The target is a Rieske domain-containing protein from Pseudomonadota.

Target sequence: MTDWTRVADEGDVTEGEPFPTEIDGVEIALYRMEGDILAMGDICTHEHVRLSTGWFEDGRIECPLHQSCFEVRTGKCVPGGPAWQDVPVYAVKIKDGEIYVKASS

Starting nanobody, numbered sequentially along the chain: EVQLVESGGGLVQPGGSLRLSCAASGRTDRIGIMAWYRQAPGKGRELVAGINRHGITGYADSVKGRFTISRDNAKNTLYLQMNSLRPEDTAVYYCAAFRGGRGPKLVLEEELFVYWGQGTLVTVSS

Every structure and every effect on binding described here was computed, not measured.

## Candidate 1: G32A, G58K and K105D

With G32A in CDR1, G58K in CDR2 and K105D in CDR3, the nanobody was predicted to bind far worse and could not be placed reliably on the target. G32 had only grazed target W55, G58 had made no lasting contact, and K105 had brushed target E17. An aspartate beside that glutamate may have been repelled, though the three effects could not be separated. The starting sequence remained the working design.

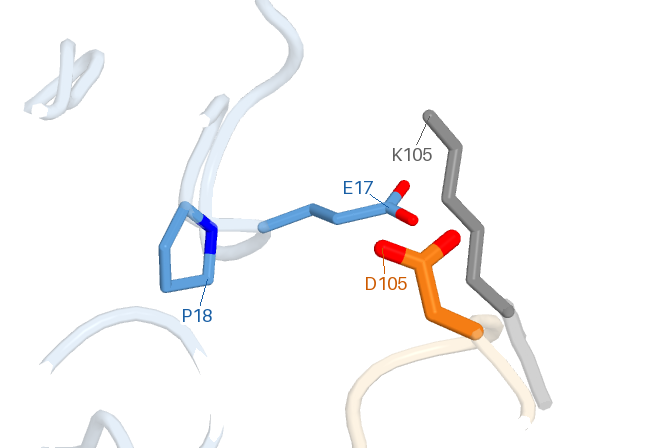
K105D near target E17 and P18, laid onto the earlier design's pose, with the old side chain in gray, the new one in orange and target residues in blue. Throughout, dashed lines are the polar contacts of just the one model drawn; a bond that most other predictions lack is treated as absent in the text.

## Candidate 2: G100D

The single CDR3 mutation G100D was computed to be highly unfavorable and was dropped. The glycine had rested lightly against target T53, G54 and W55, and with aspartate no dependable binding arrangement emerged. Glycine fits tight spaces and allows unusual backbone angles, so the loop may have needed either property.

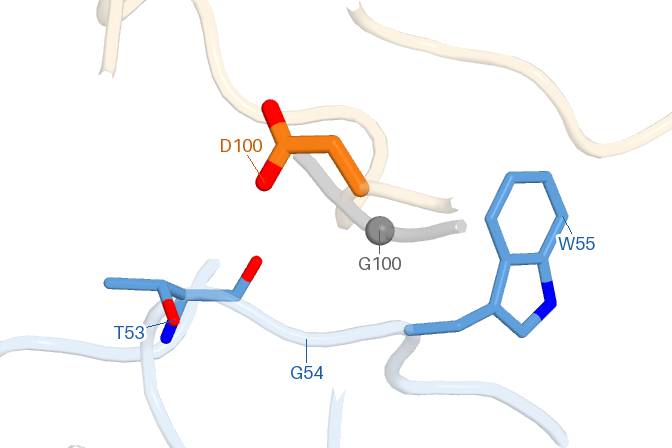
G100D beside target T53, G54 and W55.

## Candidate 3: R102N

Changing CDR3 by R102N gave a candidate predicted to bind better. The arginine had lain against target W55 and E57 and hydrogen-bonded to the backbone of F56. Asparagine gave up E57 but kept the W55 and F56 interactions, while binder K105 settled against target E17. A compact polar side chain was apparently enough here, and may have let the loop sit more comfortably. This became the working design.

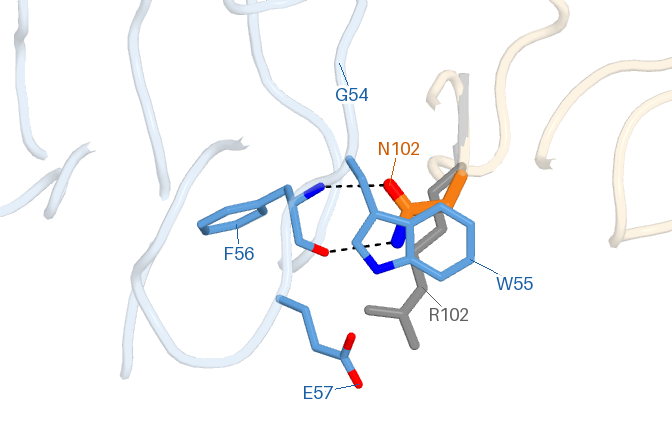
R102N with target G54, W55, F56 and E57.

## Candidate 4: R30W, G32W and L112I

R30W and G32W in CDR1, together with L112I in CDR3, were computed to be strongly unfavorable. R30 had leaned on target W55 and formed salt bridges with E57 and E62, G32 had skimmed W55, and L112 had rested on target T53. No convincing complex was found for the candidate, which was discarded. Tryptophan cannot replace arginine's charge, and two large rings might also have crowded the target's own tryptophan.

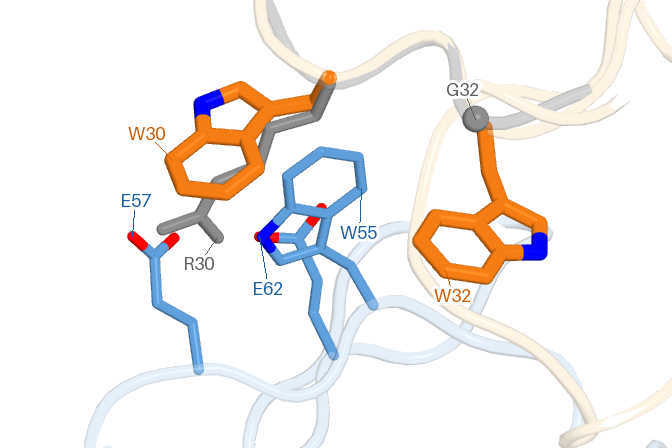
R30W and G32W, overlaid on the earlier design's pose, near target W55, E57 and E62.

## Candidate 5: D29G, F98S and R99G

A candidate carrying D29G in CDR1 and F98S and R99G in CDR3 was predicted to bind much worse, and its position on the target was uncertain. D29 had been marginal at target W55, but F98 had covered target P64, and R99 had paired with target E62 while lying along Q67. Removing a ring and a salt bridge together plausibly cost too much. None of the mutations was kept.

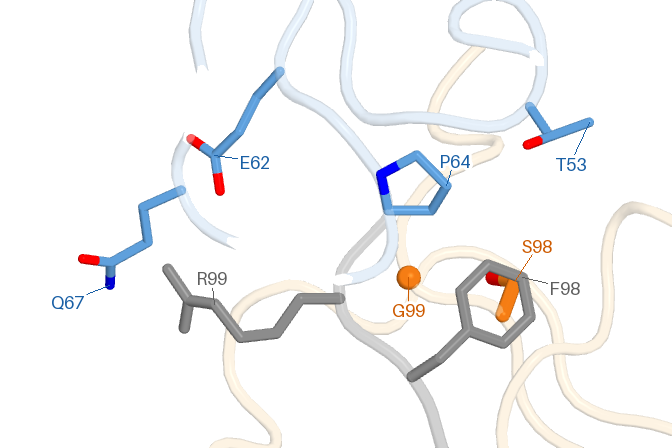
R99G and F98S with target T53, E62, P64 and Q67.

## Candidate 6: R30V, R99T and N102F

The combination of R30V, R99T and N102F was computed to be very unfavorable, leaving the working design unchanged. It removed both arginines that had paired with target E62, and put a nonpolar ring where N102 had met target W55 and the F56 backbone. Lost charge pairing is a reasonable suspect, but there was no trustworthy model of the new contacts.

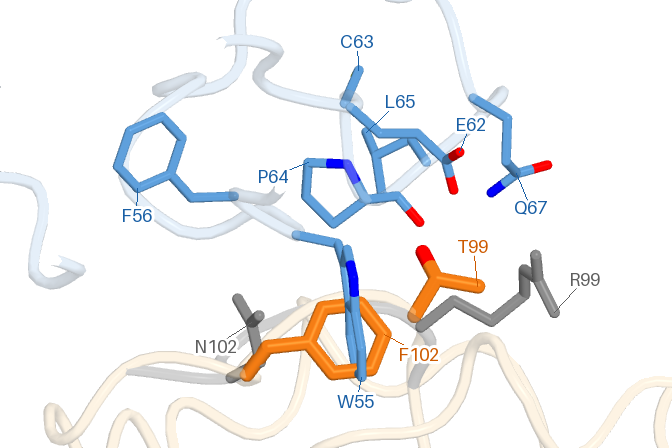
R99T and N102F, placed on the earlier design's pose, with target residues including W55, F56, E62 and Q67.

## Candidate 7: G100R

With G100R, the nanobody was predicted to bind far worse, and the mutation was rejected. Glycine's light contact with target T53 through W55 gave way to a complex with no well-defined arrangement. Since opposite charges had now fared alike at this position, size or backbone geometry seemed a likelier cause than charge.

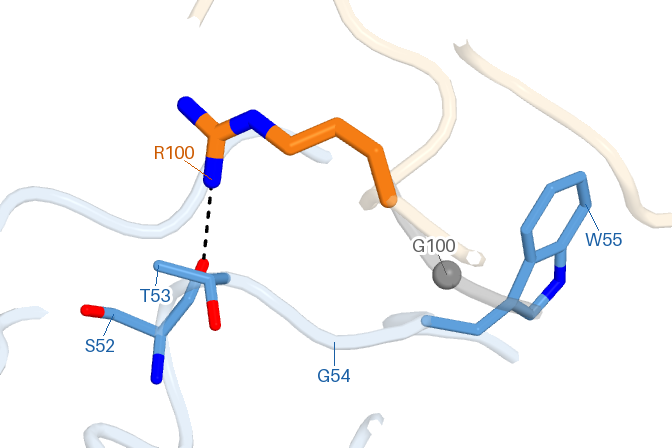
G100R beside target S52, T53, G54 and W55.

## Candidate 8: G100T, V107Y and L112T

Three CDR3 mutations, G100T, V107Y and L112T, were together computed to be highly unfavorable. All lay around target T53, which V107 and L112 had pressed against and G100 had just reached. The candidate found no reliable placement and was set aside. Losing the glycine could have been sufficient, so the result said little about the other two positions.

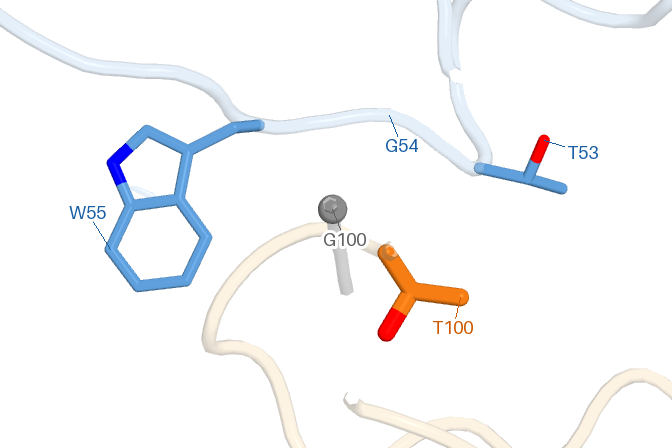
G100T next to target T53, G54 and W55.

## Candidate 9: I31Y, R53I and G103W

One mutation in each CDR, I31Y, R53I and G103W, produced a candidate predicted to bind worse. Binder position 31 stayed at the fringe of target W55, while isoleucine at 53 lost most of the arginine's contact with that ring. The new W103 lay against target E17 and T53, and binder F98 and P104 gained contact with target T53 and G16, respectively. The added packing may not have made up for a looser hold on W55. The working design stayed as it was.

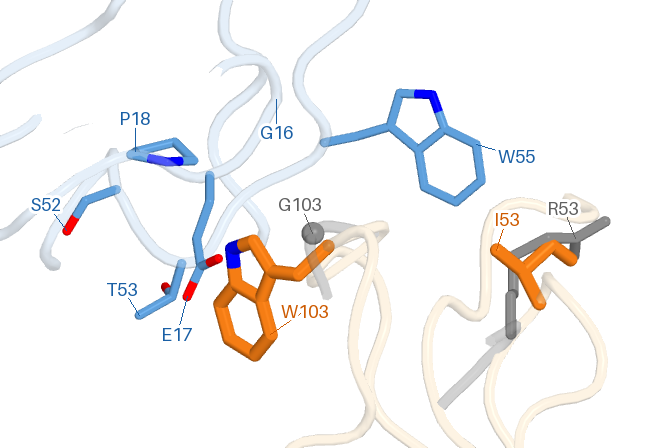
G103W and R53I with target residues including G16, E17, T53 and W55.

## Candidate 10: H54R, N102R and K105F

Combining H54R in CDR2 with N102R and K105F in CDR3 was computed to be strongly unfavorable, and the set was not kept. H54 had had no regular partner, N102 had engaged target W55 and F56, and K105 had rested on target E17. The candidate's binding mode was unresolved. Because the starting nanobody had docked with R102, that reversion alone seemed unlikely to explain the result.

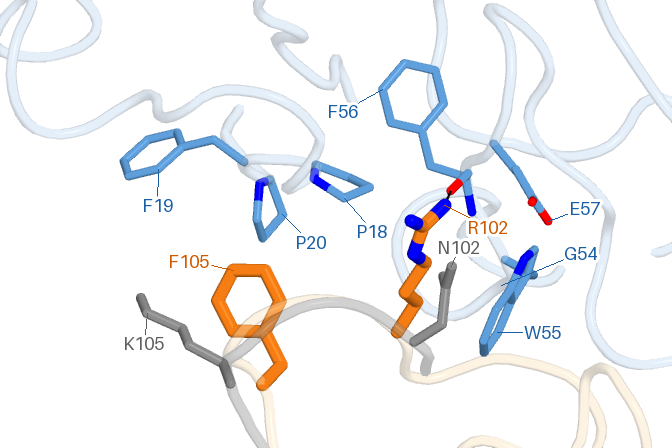
N102R and K105F near target P18 through P20 and G54 through E57.

## Candidate 11: P104R

P104R, in CDR3, was computed to be favorable. Proline had sat against target E17, whereas the arginine made a hydrogen bond to it through its backbone, and neighboring binder K105 lost its own E17 contact. Proline has no backbone NH to donate, so the gain may have come from freeing that group as much as from adding positive charge. The working design now carried R102N and P104R.

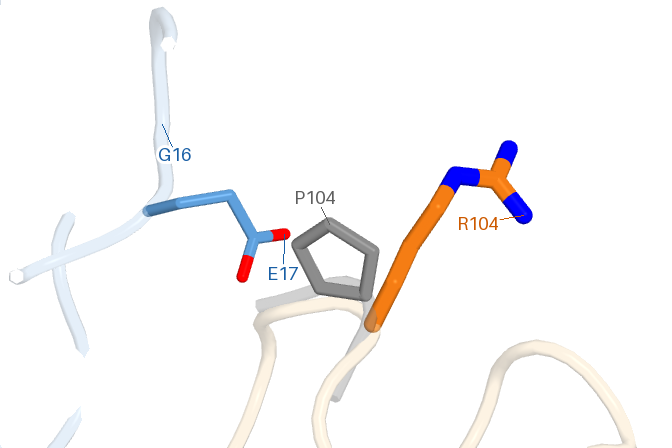
P104R with target G16 and E17.

## Candidate 12: F98R, E111R and V114R

The candidate with F98R, E111R and V114R, all in CDR3, was predicted to bind better. Binder position 98 traded its contact with target P64 for packing against T53 and a hydrogen bond to that residue's backbone. E111 and V114 had each only brushed target L65 in the working design. R111 now formed a salt bridge with target E47, hydrogen-bonded to the H48 backbone and lay against V49. R114 rested on target L65 and H66, with hydrogen bonds to H66 and the L65 backbone. Binder R104 also drew closer to target E17.

Arginine's reach and hydrogen-bond donors appeared to suit this patch of backbone groups and acidic surface, although no single mutation could be given the credit. All three entered the working design.

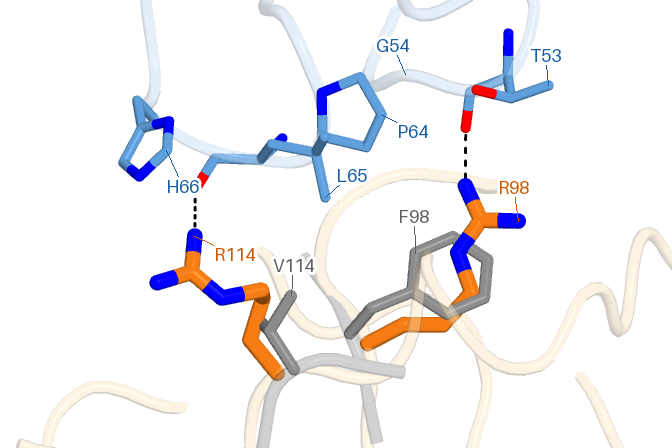
V114R and F98R with target T53, G54, P64, L65 and H66.

## Candidate 13: G101Q

The CDR3 mutation G101Q was computed to be unfavorable and was not adopted. Glutamine preserved glycine's backbone-to-backbone hydrogen bonds with target T53 and G54, and added packing on T53. Farther along the loop, however, R111 lost its salt bridge to target E47, and R114 exchanged its hold on target H66 for a hydrogen bond to Q67. Accommodating the side chain may have shifted the rest of CDR3.

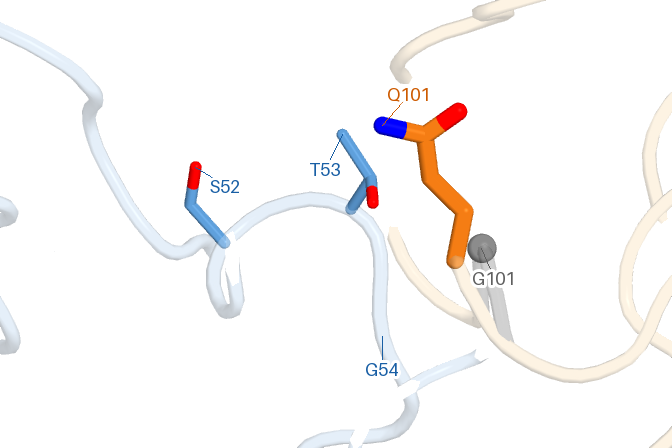
G101Q beside target S52, T53 and G54.

## Candidate 14: R98Q, G101L and R111L

After R98Q, G101L and R111L, the nanobody was predicted to bind far worse. L101 kept the backbone hydrogen bonds and leaned on target T53, but Q98 only skimmed T53 and P64, and L111 let go of target E47 through V49. Binder R114 also lost target H66, and R104 no longer packed against E17.

New contacts from binder R27, R30 and K105 to target Q67, E62 and E17, respectively, evidently did not compensate. The shorter, uncharged replacements at 98 and 111 probably could not do the arginines' work. The working design was retained.

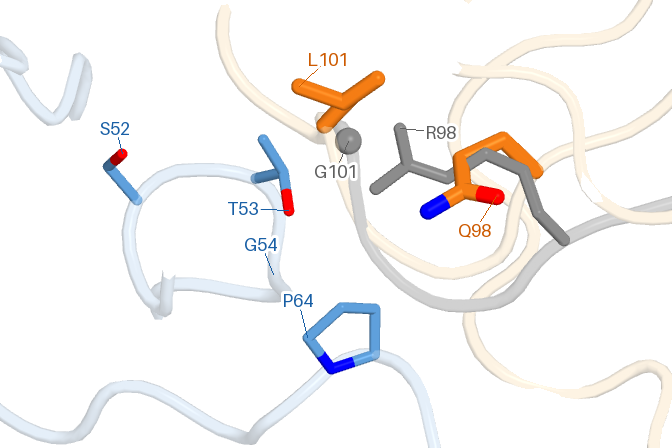
G101L and R98Q with target S52, T53, G54 and P64.

## Candidate 15: R30N

On its own, R30N in CDR1 was computed to be unfavorable. Asparagine still lay against target W55, but a hydrogen bond to E62 replaced the salt bridges with E57 and E62. Binder R98 and R114 also lost packing against target T53 and H66, respectively. This suggested that position 30 benefited from charge and reach as well as contact with the ring, and the arginine stayed.

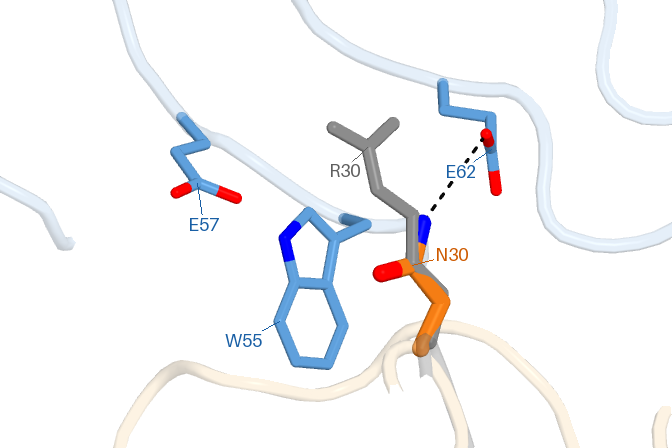
R30N with target W55, E57 and E62.

## Candidate 16: N102H

The N102H candidate was predicted to bind worse. Histidine kept asparagine's interactions with target W55 and F56, and added packing on F56 and a hydrogen bond to the target's G16 backbone. Those local contacts did not explain the decline. The cost may have lain elsewhere, since binder R114 lost its grip on target H66. Asparagine remained in the working design.

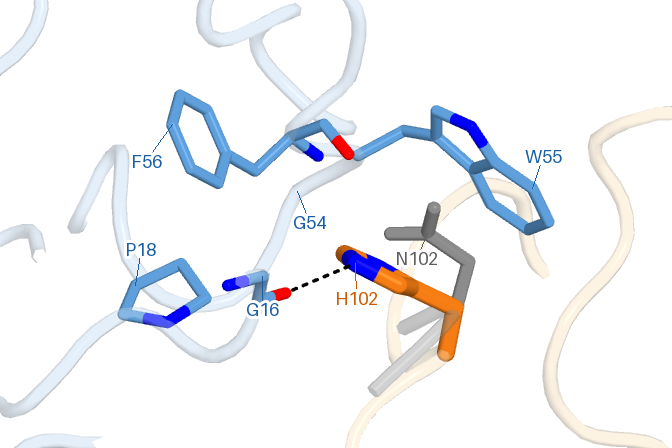
N102H among target G16, P18, G54, W55 and F56.

## Candidate 17: G100M

G100M was computed to be very unfavorable and was discarded. Where glycine had fitted alongside target T53 through W55, methionine yielded no credible complex. Even a flexible, uncharged side chain seemed to be too much for this spot.

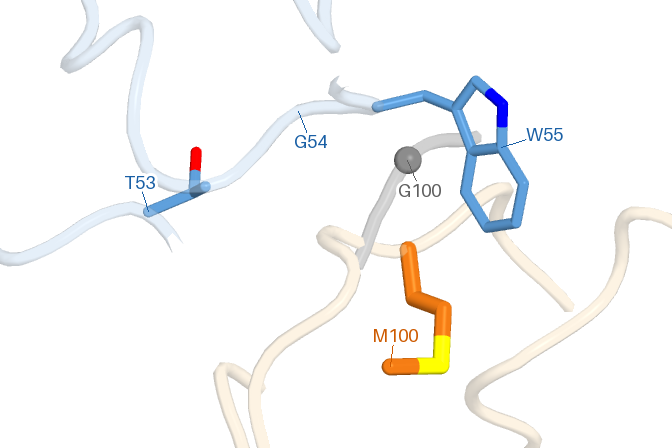
G100M near target T53, G54 and W55.

## Candidate 18: G100V

The nanobody bearing G100V was predicted to bind far worse, so glycine was kept. The slight contact with target T53 through W55 was again replaced by an uncertain placement. Valine adds bulk close to the backbone and restricts its angles, which fitted the idea that the loop needed glycine's small size or freedom.

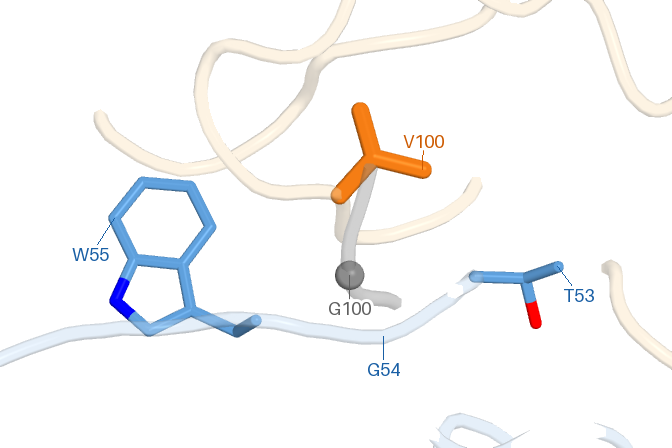
G100V alongside target T53, G54 and W55.

## The resulting design

The best design overall was candidate 12, which carried F98R, R102N, P104R, E111R and V114R. It was predicted to bind far better than the starting nanobody, and its interface was modelled with confidence.

Final sequence: EVQLVESGGGLVQPGGSLRLSCAASGRTDRIGIMAWYRQAPGKGRELVAGINRHGITGYADSVKGRFTISRDNAKNTLYLQMNSLRPEDTAVYYCAARRGGNGRKLVLEERLFRYWGQGTLVTVSS

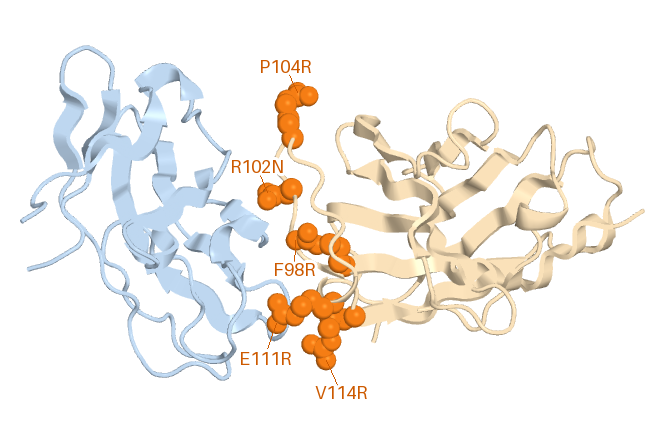
The whole final complex, with the target in pale blue, the binder in pale orange and the side chains that differ from the start as orange spheres.

## What this target wants from a binder

The predictions favored a binder that meets the target's glutamates with arginines: R30 at target E57 and E62, R99 at E62, and R111 at E47. Arginine also suited binder positions 98 and 114, where it reached the target's backbone at T53 and L65, though the gains at 98, 111 and 114 were seen only as a group. At 104, arginine was preferred over proline, with its backbone bonding to target E17.

Packing centered on target W55, which was flanked by binder R30, R53 and N102, while binder L112 covered target T53, P64 and L65. In the middle of CDR3, the predictions favored small residues: glycine at 100, glycine at 101 with its backbone bonded to target T53 and G54, and asparagine at 102 bonded to the backbone of target F56.

The clearest thing to avoid was a side chain at binder position 100, where every replacement tried was predicted to bind far worse. The predictions also went against swapping interface arginines for uncharged residues at the salt bridges, and against extra bulk at 101 or 102, where new local contacts came with losses farther along the loop.